Tuning a minibinder against an actinomycete DUF1963 protein

The target, a DUF1963 domain-containing protein from Actinomycetes: MIENLVARVESRDDTMVEELADLAAADPEALSPYHLRLLDADVFWRLWVLYRGADEEFQRAVVARIESGTSESPAMLAYVLTQTRGRVAQEAFRRWMQSPPTEPDFDPYQRGVAALIRDGGWELAEDGVRELCGTSAYRLVPEQGGDRTADTCPWCTSPLWTVLDVDTSDPRVRDALAHTRWRGRLRIVTCQICSCYGTTYAEVAADGGARWSAHNERPEYLPGGGPEEPPPVRLTLGEQWSTPYLASAWNREGSTLGGCPDWIQDPVYLDCPNCGKAMDYVGLVGGADLFEYGEGAYYLFLHTQCGLAAVEYQQS

The starting 66-residue minibinder: MSPQRLQRLVSDALKEKIDELPFEEQEVAVEIEDDDGRRYRVTVRARRTPFPGRVRFKILGLERLN

The binder's first helix lay against target Cys196, Tyr197 and the C-terminal residues Tyr313 to Ser316. Its loops reached a largely nonpolar patch around target Met76, Tyr79 and Tyr109, while its strands faced target Tyr221 and the acidic Glu220, Asp266 and Glu312.

All structures and changes in binding were computed, and none was checked by experiment. Each step made substitutions in the binder and was compared with the parent sequence, the best design up to that point.

1. Gln7Thr with Leu62Met was predicted to diminish binding. In the helix, Gln7 had hydrogen-bonded to the backbone of target Cys196 and rested against Tyr313 and Gln315. Threonine engaged only Gln315, probably being too short to span the site. Met62, on the last strand, met target Tyr221 as leucine had. The parent sequence was kept.

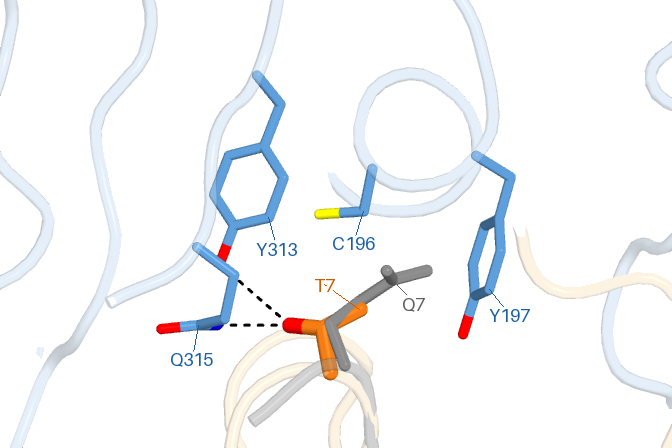
Gln7Thr near target Cys196, Tyr313 and Gln315, with the old side chain gray, the new one orange and target residues blue. Throughout, dashed lines are the polar contacts of just the one model drawn; some don't hold up in repeat predictions, and the text doesn't count them.

2. Phe23Tyr, Pro50Leu and Leu62Met together were predicted to boost binding. Loop residue 23 now touched target Tyr109 as well as Pro108. Leu50 kept proline's contacts with target Ala75, Met76, Tyr79 and Tyr109, added Pro108, and formed a backbone hydrogen bond to Tyr109, plausibly using the amide hydrogen that proline lacks. Met62 stayed against target Tyr221. The individual contributions were not separated, and all three entered the parent sequence.

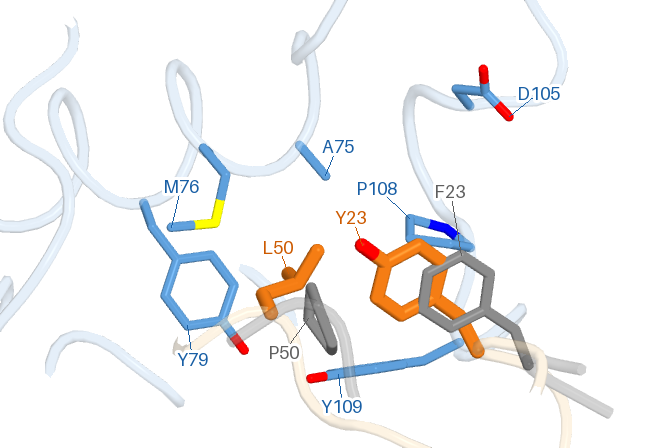
Pro50Leu and Phe23Tyr with target Ala75, Met76, Tyr79, Pro108 and Tyr109.

3. Glu24Pro and Leu50Arg left predicted binding about the same. Pro24 lost the loop's hydrogen bond to target Gln110. Arg50 gave up much of leucine's nonpolar packing and approached the like-charged target Arg111, but formed salt bridges with Asp119 and Asp266. Gains and losses may have cancelled, and neither substitution was retained.

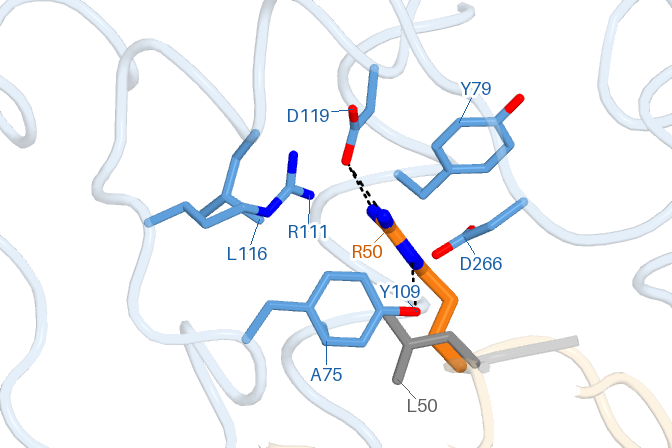
Leu50Arg among target Tyr109, Arg111, Asp119 and Asp266.

4. Arg56Lys and Gly61Ile, both on the last strand, were predicted to diminish binding. Arg56 had hydrogen-bonded to target Gln265 and paired with Glu312, whereas lysine only grazed them. Charge alone may be insufficient without arginine's reach and broad guanidinium group. Ile61 found no lasting contact, and the pair was discarded.

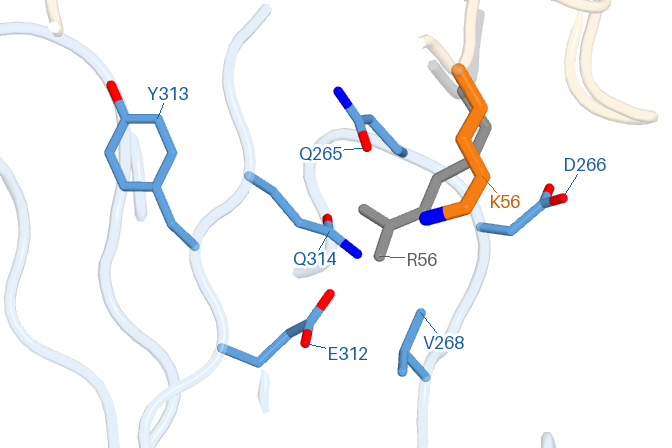
Arg56Lys beside target Gln265, Val268 and Glu312.

5. Combining Tyr23Trp, Arg45Ala and Phe57Ile was predicted to diminish binding sharply. Trp23 preserved the contacts with target Pro108 and Tyr109, and Phe57 had only brushed the target to begin with. The clearest loss was the salt bridge from strand residue Arg45 to target Glu220, although effects on the binder's own fold could also have mattered. The parent sequence stood.

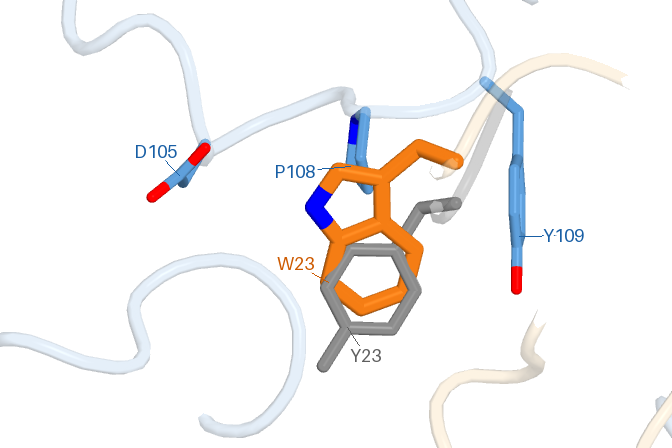
Tyr23Trp next to target Asp105, Pro108 and Tyr109.

6. A large drop in binding was predicted for Gln4Ala with Arg45Asn. Helix residue Gln4 had packed against target Cys196 and Tyr313 and hydrogen-bonded to Tyr298 and, through its backbone, Gln315. Alanine left only a faint contact with Gln315. Neutral, shorter Asn45 lost the bridge to target Glu220. Either loss could have been costly, and both substitutions were dropped.

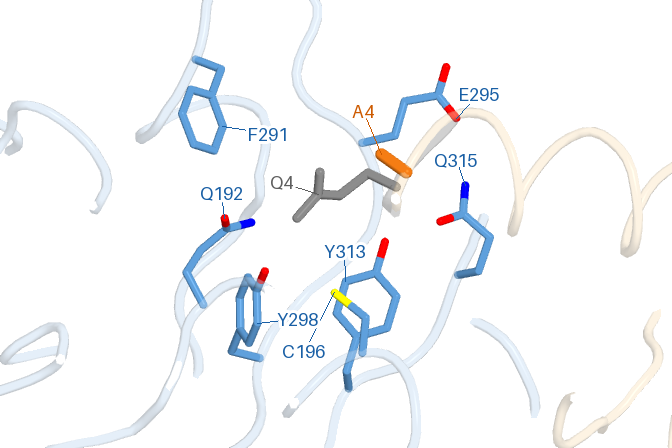
Gln4Ala with target Cys196, Tyr298, Tyr313 and Gln315.

7. Arg47Ile, Leu50Lys and Arg56Asp were predicted to diminish binding greatly and were set aside. On its strand, Ile47 still touched target Tyr109 but lost arginine's hydrogen bond to it and the salt bridge to Asp266. Lys50 traded some packing for a bridge to target Asp119, close to the positive Arg111. Asp56 lost target Glu312 and placed a negative charge near Asp266, which probably repelled it.

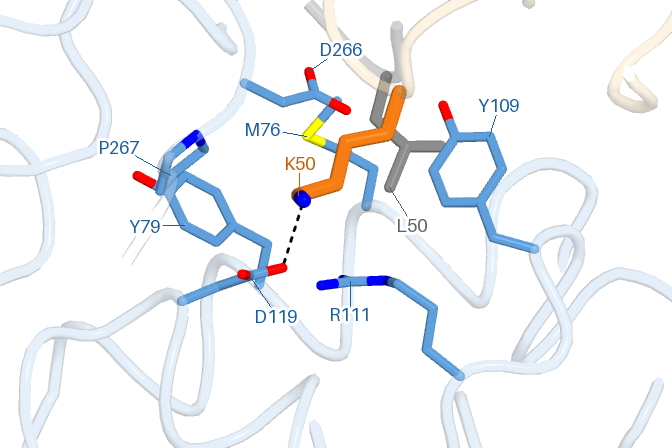
Leu50Lys among target Met76, Tyr79, Tyr109, Arg111 and Asp119.

8. Glu24Pro with Leu50Pro was predicted to diminish binding. Pro24 again lost the bond to target Gln110, while Pro50 lost contact with Ala75 and Pro108 and the backbone hydrogen bond to Tyr109. This rejected design differed from that of step 3 only at position 50, so proline appeared less suitable there than arginine, which had preserved that backbone bond.

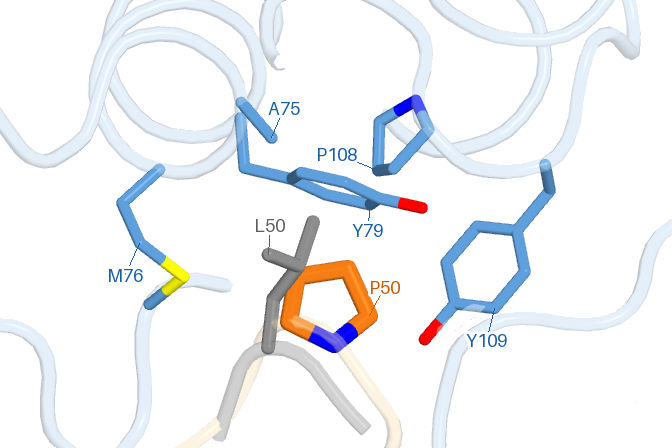
Leu50Pro against target Ala75, Met76, Tyr79, Pro108 and Tyr109.

9. Arg8Val, Tyr23His and Phe57Tyr were together predicted to diminish binding. Helix residue Arg8 had lain along target Glu295 and Gln315, forming a salt bridge with the former; short valine scarcely reached either. His23 kept tyrosine's partners, and Tyr57 remained peripheral. Neighbouring helix contacts also shifted, suggesting a disturbance around position 8. The parent sequence was unchanged.

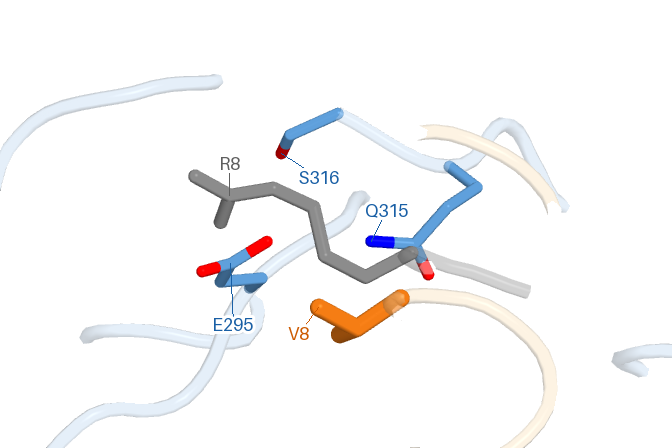
Arg8Val facing target Glu295, Gln315 and Ser316.

10. The strand substitutions Arg47Phe, Arg56His and Leu60Ile were predicted to diminish binding severely. Phe47 packed against target Tyr109 but could not replace arginine's polar bonds, and His56 lost the bonds to target Gln265 and Glu312. Ile60 met target Glu220 as before. As in step 7, removing both arginines probably left the acidic surface poorly matched, and nothing was carried forward.

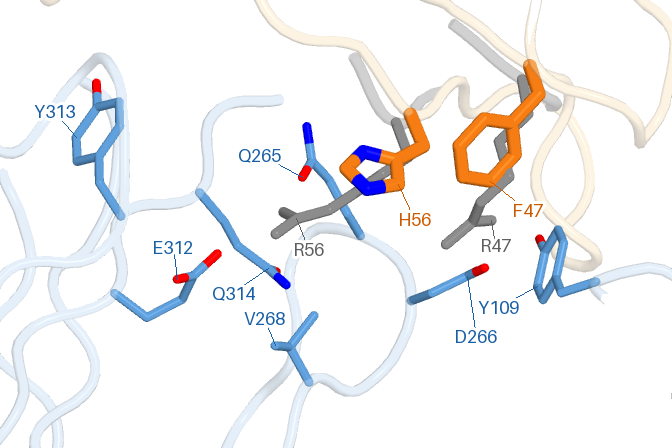
Arg56His and Arg47Phe near target Tyr109, Gln265, Asp266 and Glu312.

11. Leu6His and Arg8Gln, both in the helix, were predicted to boost binding. Leu6 had simply rested against target Tyr197; histidine's polar ring hydrogen-bonded to it and also packed against Tyr221. Gln8 surrendered the salt bridge to target Glu295 but stayed against Glu295 and Gln315 and gained a hydrogen bond to Ser316. Either could have driven the gain, and both joined the parent sequence.

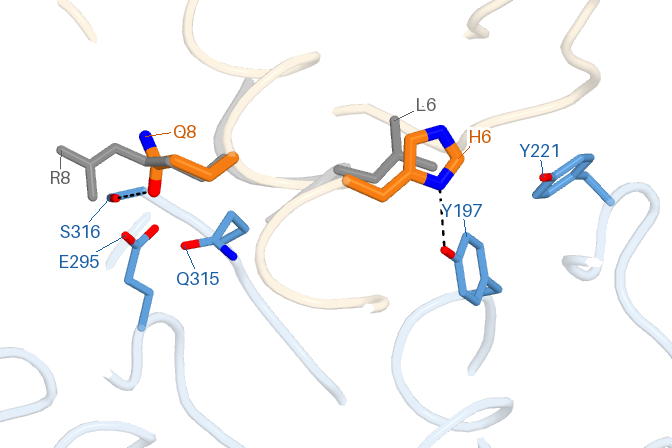
Arg8Gln and Leu6His with target Tyr197, Tyr221, Glu295, Gln315 and Ser316.

12. Gln8Lys with Arg56Ser was predicted to diminish binding. Lys8 restored a salt bridge to target Glu295 at the expense of the bond to Ser316, and small Ser56 lost the bonds to target Gln265 and Glu312. Binder His6 also lost its hold on target Tyr197 and Tyr221. The regained bridge apparently could not compensate, so the parent sequence remained.

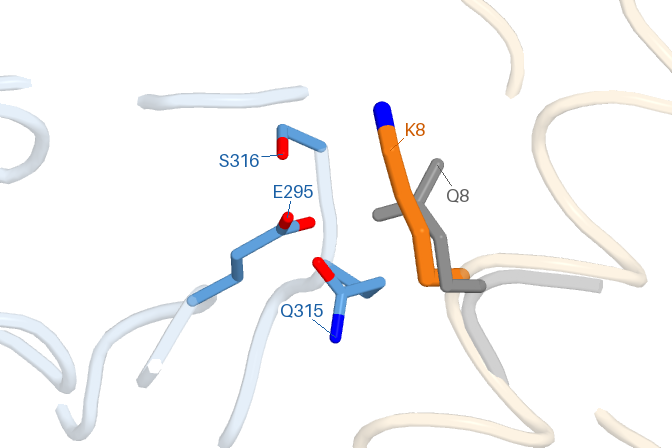
Gln8Lys beside target Glu295, Gln315 and Ser316.

13. For Gln7Ser and Tyr23Glu, binding was predicted to diminish steeply. Like threonine earlier, Ser7 touched target Gln315 but missed Cys196 and Tyr313, and neighbouring His6 lost its target contacts. Glu23 lost target Pro108 and hardly met Tyr109, as might be expected when a carboxylate replaces a ring on a nonpolar surface. Neither was kept.

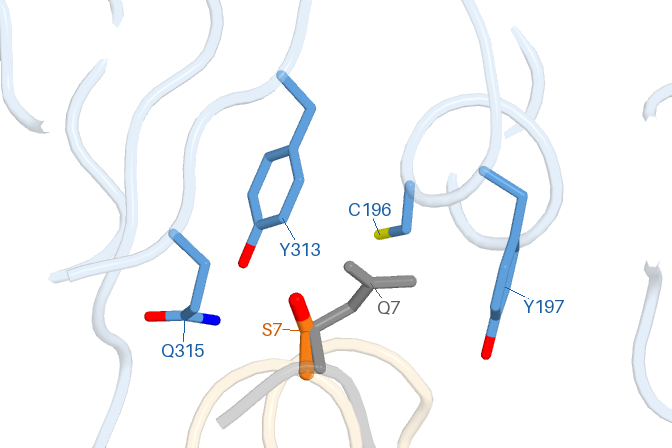
Gln7Ser with target Cys196, Tyr197, Tyr313 and Gln315.

14. The loop substitutions Glu24Val and Arg54Gln made little difference to predicted binding. Val24 exchanged the hydrogen bond to target Gln110 for packing against Tyr109 and Gln110. Gln54 stayed against target Gln265 but lost arginine's bonds to the backbone of Trp263 and Ile264. New contacts from binder Thr49 and Phe51 may have offset this. The pair was not adopted.

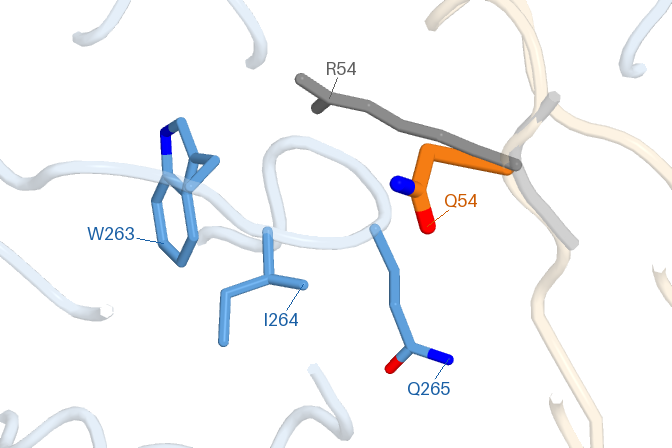
Arg54Gln alongside target Trp263, Ile264 and Gln265.

The best design came from step 11 and carried Leu6His, Arg8Gln, Phe23Tyr, Pro50Leu and Leu62Met. It had a confidently modelled interface and was predicted to bind far better than the start.

Its sequence: MSPQRHQQLVSDALKEKIDELPYEEQEVAVEIEDDDGRRYRVTVRARRTLFPGRVRFKILGMERLN

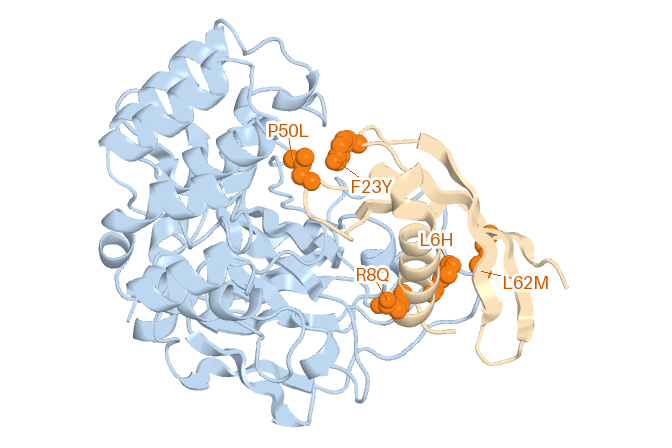
The whole final complex, with the target pale blue, the binder pale orange and side chains that differ from the start as orange spheres.

Because substitutions were always made in groups, the preferences at single positions remain inferences. In the binder's helix, the predictions favor long, neutral polar side chains: Gln4 and Gln7 reaching target Cys196 and Tyr313, and Gln8 reaching Ser316, with His6 against target Tyr197 and Tyr221. On the strands, they favor arginines at 45, 47 and 56, facing target Glu220, Asp266 and Glu312 respectively. In the loops, they favor tyrosine at 23 against target Pro108 and Tyr109, and leucine at 50 on the Met76 and Tyr79 patch, with its backbone free to bond to Tyr109. Binder Pro3 and Phe51 supplied further nonpolar packing but were never varied, while positions 24 and 54 appeared more tolerant.

The predictions argue against short side chains at 4, 7 and 8, proline at 50, acidic residues at 23 or 56, and replacing the three strand arginines, even with lysine at 56.